# Nanobody design against an Actinomycetes DUF3263 domain-containing protein

Target: MTSIMTTELLDFEEQWPRWSGRKDEAIRARFGVPPARYFQLLEHAIDTREALEARPILVRRLLRQRAVGGRRNAS

Starting nanobody, numbered sequentially: QVQLQESGGGLVQAGGSLRLSCAASGRIPSSGAMGWFRQAPGKEREFVATVIFEGDITVYADFVKGRFTLSRDNAKNMVYLQMNSLKPEDTAVYYCGAKRDLFRIGSPSYWDYWGQGTQVTVSS

A model of the two together, with the target as the first chain:
């Protein structure tokens, strides 16, 4: 059972903005989930109004990155 | 095809607790999720807490700040929201939702099923 606050996902992504094997290891250690699940949870967080209001620069950047690549992968 | 029934709302004083329940009739895929959203008058429906069935992963909005706990009884197709340390700003209609997949689960418009809502009123 894993309990995660959306701010934890946003803080982690700010600390680790780029993909790497090192980031994948950190994801597993910090959240106890596979990296693919982490990115699904991050997508959840960036869709919330609360996240956009709290962290607008980060959230807008992640939304732009999703629009280029993530939408095609999700559909 | 899936019906959701909320219960447990009511009037409570600030600092108090309530436990919301949501019963699902019908099948929600194991790849899906259930969760709670709330809507105060004049505001949009906002995310509160979601459980993702695979892995039993619970995600909370920041405003919860450890005051609410979402739990699930898979055998009974139930989710619960234990709400502690309630504040007047928690006053809203609380909706149980269910989603068949995890696509855009932070966005209420992408959820497949909704309950009727249960009113929570927190007086100062």
């Amino acid at each position: 059972m894993t309990s995660i606050m959306t701010t934890e996902l946003l803080d982690f992504e700010e600390q680790w903005p780029r993909w790497s094997g090192r980031k994948d290891e950190a994801i597993r250690a910090r959240f106890g989930v596979p990296p693919a699940r982490y990115f699904q949870l991050l997508e959840h967080a960036i869709d919330t109004r609360e996240a956009l209001e709290a962290r607008p620069i980060l959230v807008r950047r992640l939304l732009r990155q999703r629009a280029v690549g993530g939408r095609r992968n999700a559909s | 095809q899936v019906q959701l029934q909320e219960s447990g709302g009511g009037l409570v004083q600030a600092g108090g607790s309530l436990r919301l329940s949501c019963a699902a009739s019908g099948r929600i895929p194991s790849s899906g999720a259930m969760g709670w959203f709330r809507q105060a008058p004049g505001k949009e429906r906002e995310f509160v807490a979601t459980v993702i069935f695979e892995g039993d992963i619970t995600v909370y909005a920041d405003f919860v700040k450890g005051r609410f706990t979402l739990s699930r009884d898979n055998a009974k197709n139930m989710v619960y929201l234990q709400m502690n340390s309630l504040k007047p700003e928690d006053t809203a209609v609380y909706y149980c939702g269910a989603k068949r997949d995890l696509f855009r689960i932070g966005s209420p418009s992408y959820w497949d099923y909704w309950g009727q809502g249960t009113q929570v009123t927190v007086s100062s």

All structures and binding effects here are model predictions, and experiments might show otherwise.

## The CDR loops and the target's helices

Q: The binder's Phe103 has no steady contact, while its Gly106 backbone hydrogen-bonds to target His44. Do aspartate in place of Phe103 and histidine in place of Gly106 improve complementarity?

A: No, predicted binding worsens greatly, with no reliable pose. Histidine may crowd the backbone's approach to the target.

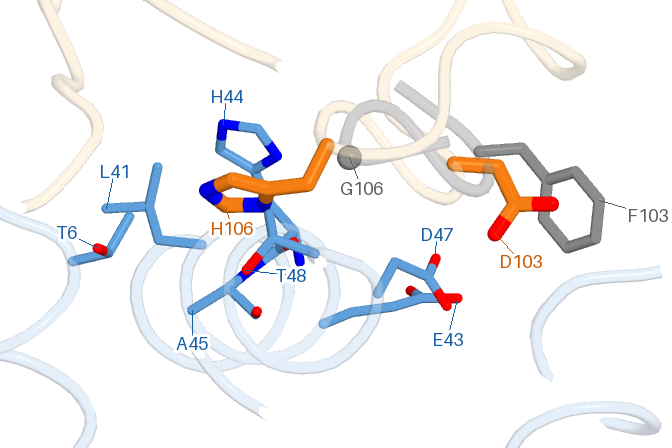
Binder His106 and Asp103 overlaid on the starting pose near target His44, Asp47 and Thr48, with old side chains gray, new ones orange and target residues blue. The close-ups each come from a single predicted structure, whose polar contacts are dashed; some don't hold up in repeat predictions, and the text doesn't count them.

Q: Binder Glu54 salt-bridges target Arg37, Leu102 grazes target Arg37 and Gln40, and Trp111 has no steady contact. What happens with aspartate in place of Glu54, threonine in place of Leu102 and tyrosine in place of Trp111?

A: Predicted affinity falls. The salt bridge survives and Thr102 brushes target Gln40, but binder Ile57 leaves target Leu41, which may contribute. The starting design remains the parent, the best so far.

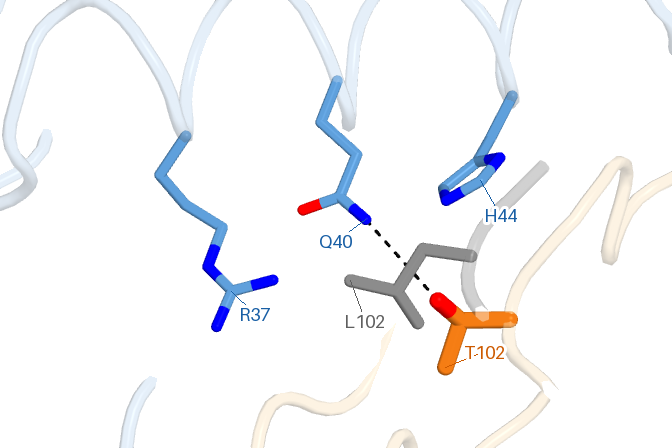
Binder Thr102 beside target Arg37 and Gln40.

Q: Binder Val59 and Ile105 rest against target His44, while Phe103 lacks a steady partner. Do tyrosines in place of Val59 and Phe103, with valine in place of Ile105, strengthen binding?

A: No, modelled binding gets much weaker, and the pose is uncertain. Tyrosine may fit poorly at 59.

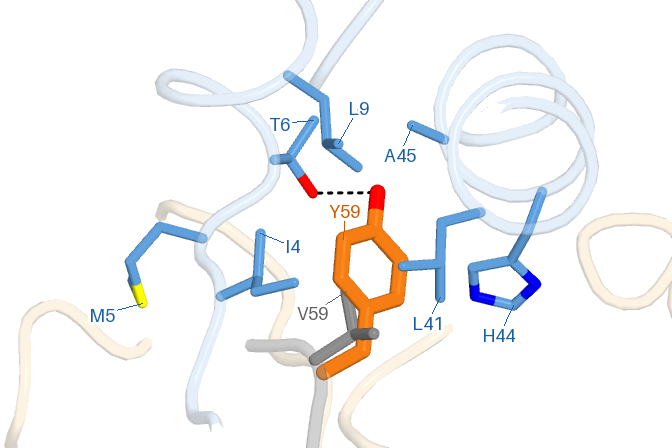
Binder Tyr59 near target Ile4, Leu41 and His44.

Q: Binder Val59 meets target His44, and Leu102 skims target Arg37 and Gln40. With alanine in place of Val59 and isoleucine in place of Leu102, does the design bind less well than the parent?

A: Yes, far less well in the prediction, without a dependable pose. Larger and smaller residues at 59 both accompany losses, suggesting a close fit for valine.

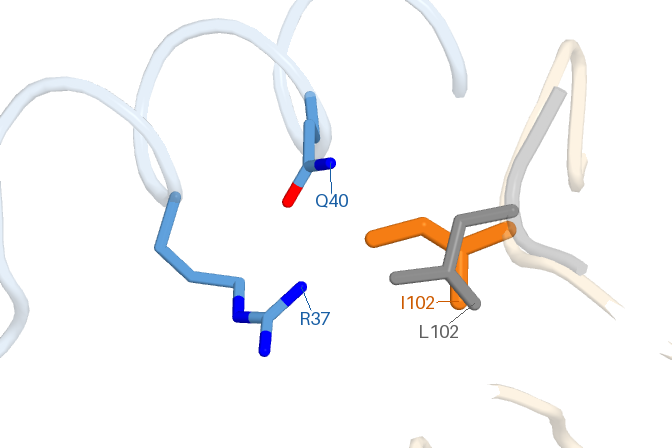
Binder Ile102 overlaid on the parent's pose near target Arg37 and Gln40.

Q: Binder Thr58 pairs backbones with target Thr2 and Ile4, Phe103 has no steady partner, and Arg104 salt-bridges target Asp47 beside target Arg66. What do histidine in place of Thr58, asparagine in place of Phe103 and glutamate in place of Arg104 do to affinity?

A: They lower predicted affinity sharply and leave no trustworthy pose. Glutamate would plausibly repel target Asp47.

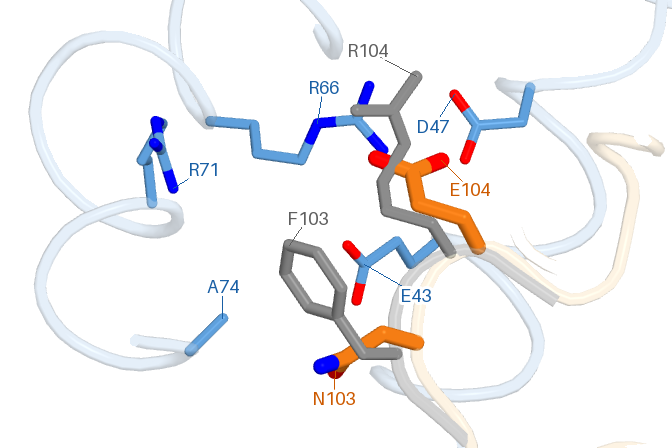
Binder Glu104 and Asn103 overlaid on the parent's pose near target Glu43, Asp47 and Arg66.

Q: Binder Leu102 lightly touches target Arg37 and Gln40, and Arg104 pairs with target Asp47. Do glycine in place of Leu102 and lysine in place of Arg104 improve complementarity?

A: No, computed binding worsens. Binder Gly102 gains a backbone hydrogen bond to target Gln40, which Phe103 now contacts, but Lys104 only grazes target Glu43, and binder Ile57 leaves target Val33. The lost salt bridge suggests that positive charge alone is insufficient.

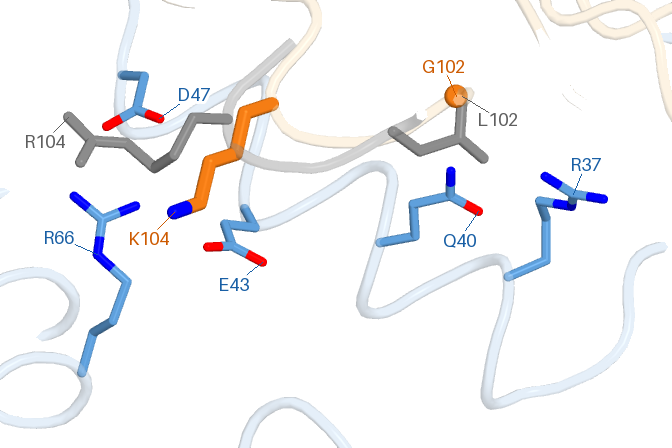
Binder Lys104 and Gly102 with target Gln40, Glu43 and Asp47.

## CDR2, the target's first strand and neighboring sites

Q: Binder Asp56 lies against target Met1 and pairs backbones with target Thr2, while Thr58 pairs with target Thr2 and Ile4. What happens with glutamate in place of Asp56 and valine in place of Thr58?

A: Predicted affinity rises, and this design becomes the parent. The pairing holds, Val58 adds packing against target Met1, and binder Tyr60 reaches target Ser3, though Ile57 leaves target Val33. Valine suits strands and probably offers methionine a better nonpolar surface.

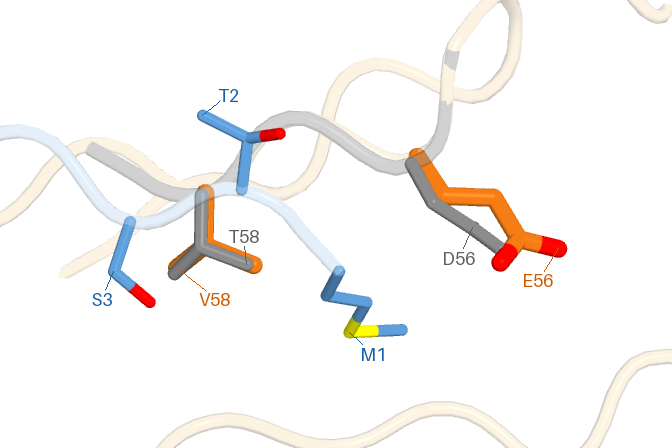
Binder Val58 and Glu56 beside target Met1, Thr2 and Ser3.

Q: Binder Arg104 salt-bridges target Asp47, and Ile105 contacts target His44. Do glutamate in place of Arg104 and valine in place of Ile105 strengthen binding?

A: No, binding is predicted to be much weaker, with no credible pose. Both Glu104 designs fare badly, consistent with charge repulsion.

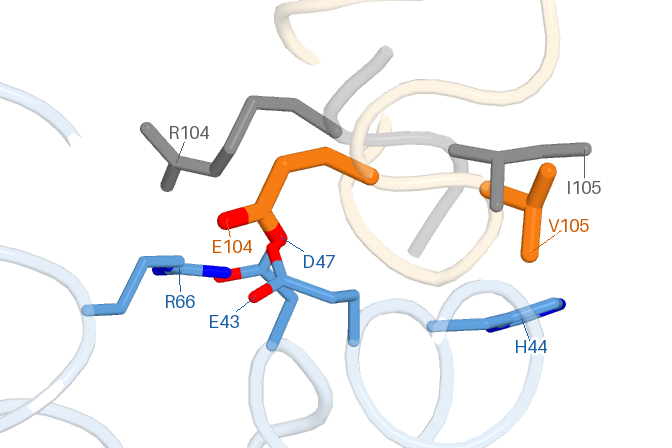
Binder Glu104 and Val105 overlaid on the parent's pose near target His44, Asp47 and Arg66.

Q: Binder Glu54 salt-bridges target Arg37, Glu56 contacts target Met1 and Thr2, and Leu102 skims target Arg37 and Gln40. With aspartates in place of Glu54 and Glu56, and glycine in place of Leu102, does the design bind less well?

A: No, it is predicted to bind better and becomes the parent. Asp54 adds a backbone hydrogen bond to its salt bridge, Asp56 keeps the same contacts, and Gly102 and Phe103 again engage target Gln40. Asp54 and Gly102 each appeared in poorer designs, so the accompanying replacements seem to matter.

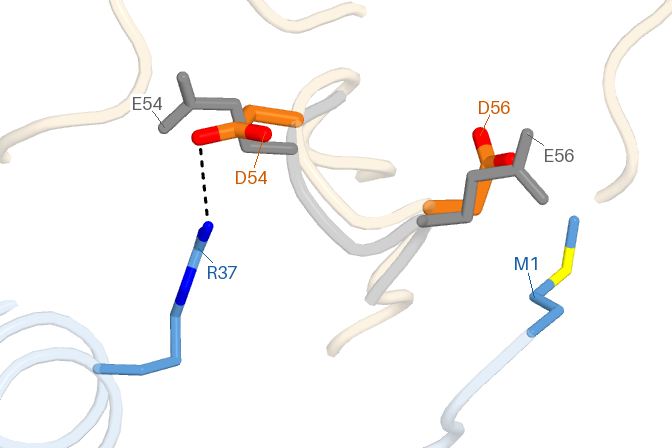
Binder Asp56 and Asp54 with target Met1 and Arg37.

Q: Binder Asp54 holds target Arg37 by a salt bridge and a backbone hydrogen bond, while Asp101 has no steady contact. What do glutamate in place of Asp54 and asparagine in place of Asp101 do to affinity?

A: They lower modelled affinity greatly. Glu54 keeps the hydrogen bond but loses the salt bridge, and Asn101 finds no partner. Glutamate formed that bridge earlier, so Asn101 may be altering the loops indirectly.

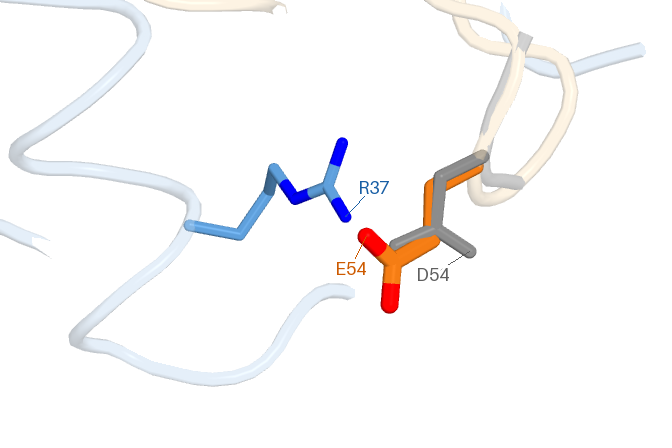
Binder Glu54 beside target Arg37.

Q: Binder Val58 pairs with the target strand and contacts its Met1, while Phe103 rests on target Gln40. Do leucine in place of Val58 and serine in place of Phe103 improve complementarity?

A: No, predicted binding worsens. Leu58 also reaches target Ser3, but binder Asp56 loses its backbone bond to target Thr2, and Ser103 only brushes target Gln40 and His44. Either loss could be responsible.

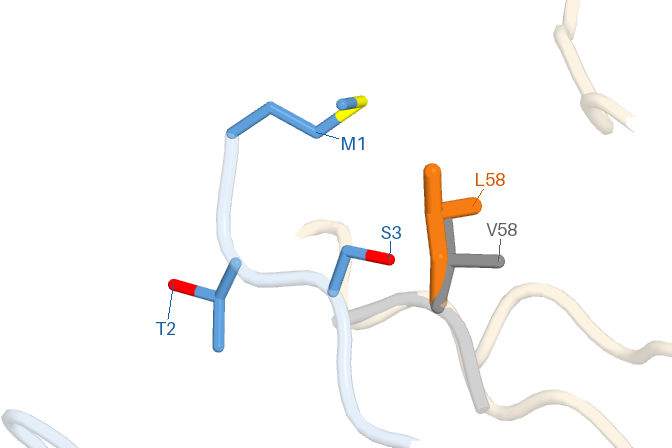
Binder Leu58 beside target Met1, Thr2 and Ser3.

## Around target Met1, His44 and Asp47

Q: Binder Asp56 contacts target Met1 and Thr2, and the Gly106 backbone bonds to target His44. What happens with phenylalanine in place of Asp56 and asparagine in place of Gly106?

A: Computed affinity falls steeply, and the pose is unresolved. Position 106 may again lack room for a side chain.

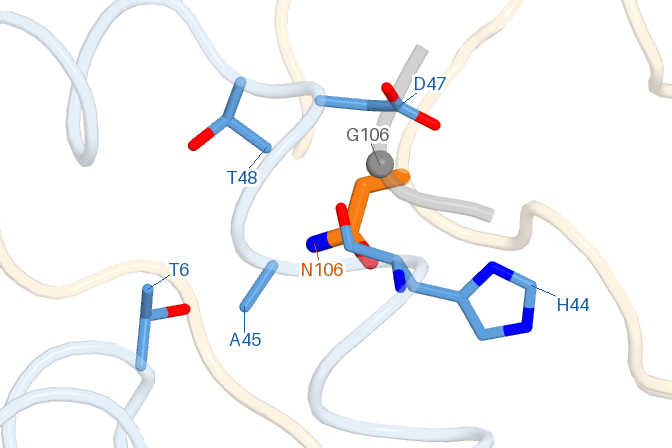
Binder Asn106 near target His44, Asp47 and Thr48.

Q: Binder Asp54 salt-bridges target Arg37, Asp56 meets target Met1 and Thr2, and Arg104 contacts target Glu43 and salt-bridges target Asp47. Do leucine in place of Asp54 and tyrosines in place of Asp56 and Arg104 strengthen binding?

A: No, predicted binding gets far weaker, with no reliable placement. Neutral side chains cannot preserve these salt bridges, a likely cause.

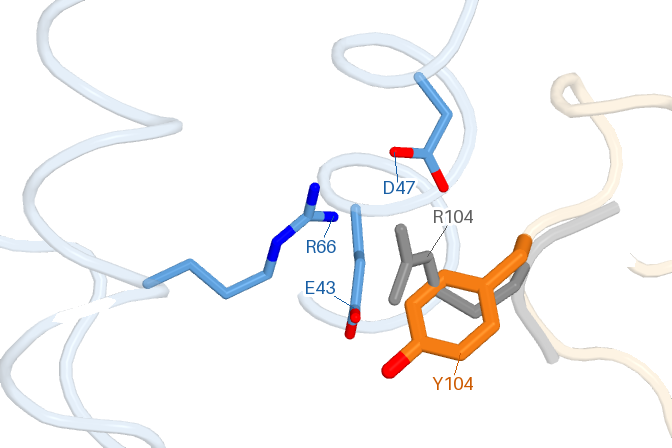
Binder Tyr104 overlaid on the parent's pose near target Glu43, Asp47 and Arg66.

Q: Binder Asp56 touches target Met1 and Thr2, Val59 meets target His44, and Ser107 grazes target Asp47. With tryptophan in place of Asp56, proline in place of Val59 and leucine in place of Ser107, does the design bind less well?

A: Yes, far less well in the model, and its pose is doubtful. Proline could distort the pairing strand.

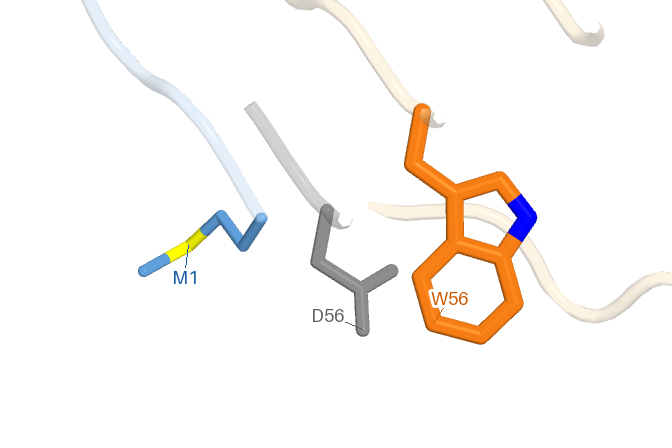
Binder Trp56 near target Met1.

Q: Binder Asp56 contacts target Met1 and Thr2, and Ile105 lies against target His44. What do glutamate in place of Asp56 and alanine in place of Ile105 do to affinity?

A: They raise predicted affinity, giving a new parent. Both positions keep their contacts, while binder Phe47, Thr50 and Arg104 gain packing against target Thr6, His44 and Arg66, respectively. Alanine may let the surfaces settle closer, although its effect is not isolated and both Val105 designs fared badly.

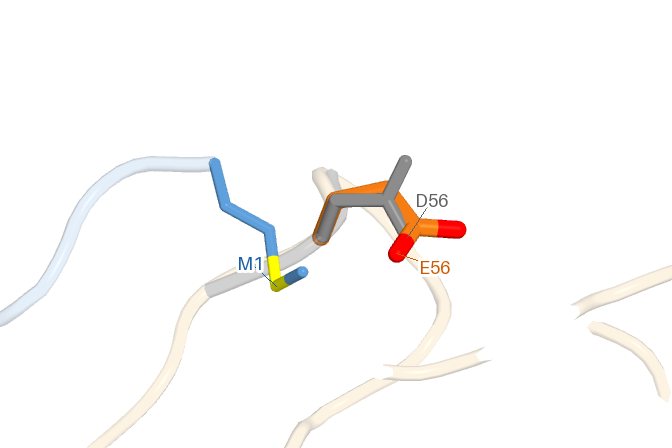
Binder Glu56 beside target Met1.

Q: Binder Val51 grazes target Met1, Ile57 contacts target Arg37 and Leu41, and Gly106 skims target His44, Asp47 and Thr48. Do arginine in place of Val51, valine in place of Ile57 and alanine in place of Gly106 improve complementarity?

A: No, predicted binding worsens greatly, without a convincing pose. Arginine's bulk, reduced packing at 57 or crowding at 106 could each contribute.

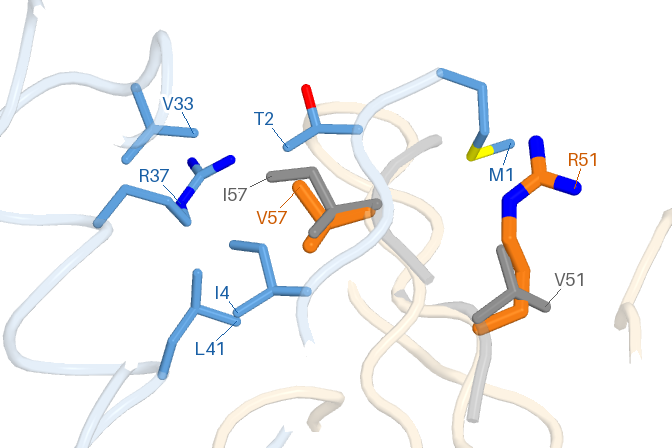
Binder Val57 and Arg51 near target Met1, Arg37 and Leu41.

## What the target wants

The best design carries Asp54, Glu56, Val58, Gly102 and Ala105. It has a confidently modelled interface and is predicted to bind far better than the start.

Final nanobody: QVQLQESGGGLVQAGGSLRLSCAASGRIPSSGAMGWFRQAPGKEREFVATVIFDGEIVVYADFVKGRFTLSRDNAKNMVYLQMNSLKPEDTAVYYCGAKRDGFRAGSPSYWDYWGQGTQVTVSS

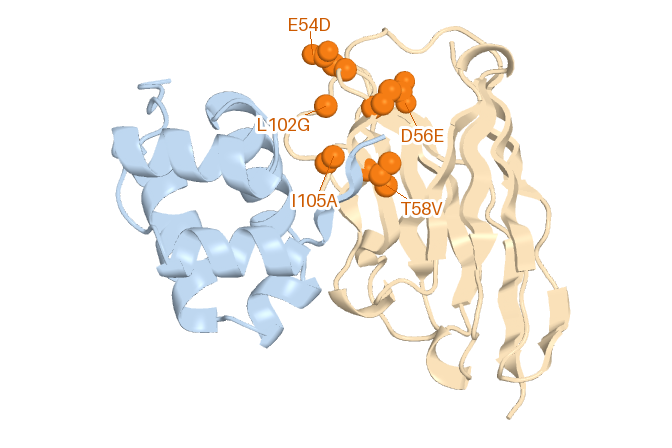
The final complex, with the target pale blue, the binder pale orange and changed side chains as orange spheres.

Replacements always came in groups, so individual preferences are inferences.

Along the target's first strand, the predictions favor backbone pairing through binder positions 56, 58 and 60, with either acidic residue at 56 and valine at 58 against target Met1. Binder Ile57 covers target Arg37 and Leu41.

On the helices, they favor salt bridges from binder Asp54 to target Arg37 and from binder Arg104 to target Asp47, while framework Glu44 pairs with target Arg49. Binder Gly102 and Phe103 suit target Gln40, and compact Val59 and Ala105 join binder Phe47 and Thr50 around target His44.

The predictions argue against aromatics at 56, any side chain at 106, and replacing binder Val59, Phe103 or Arg104. Even binder Asp101, which has no steady target contact, may be best left alone.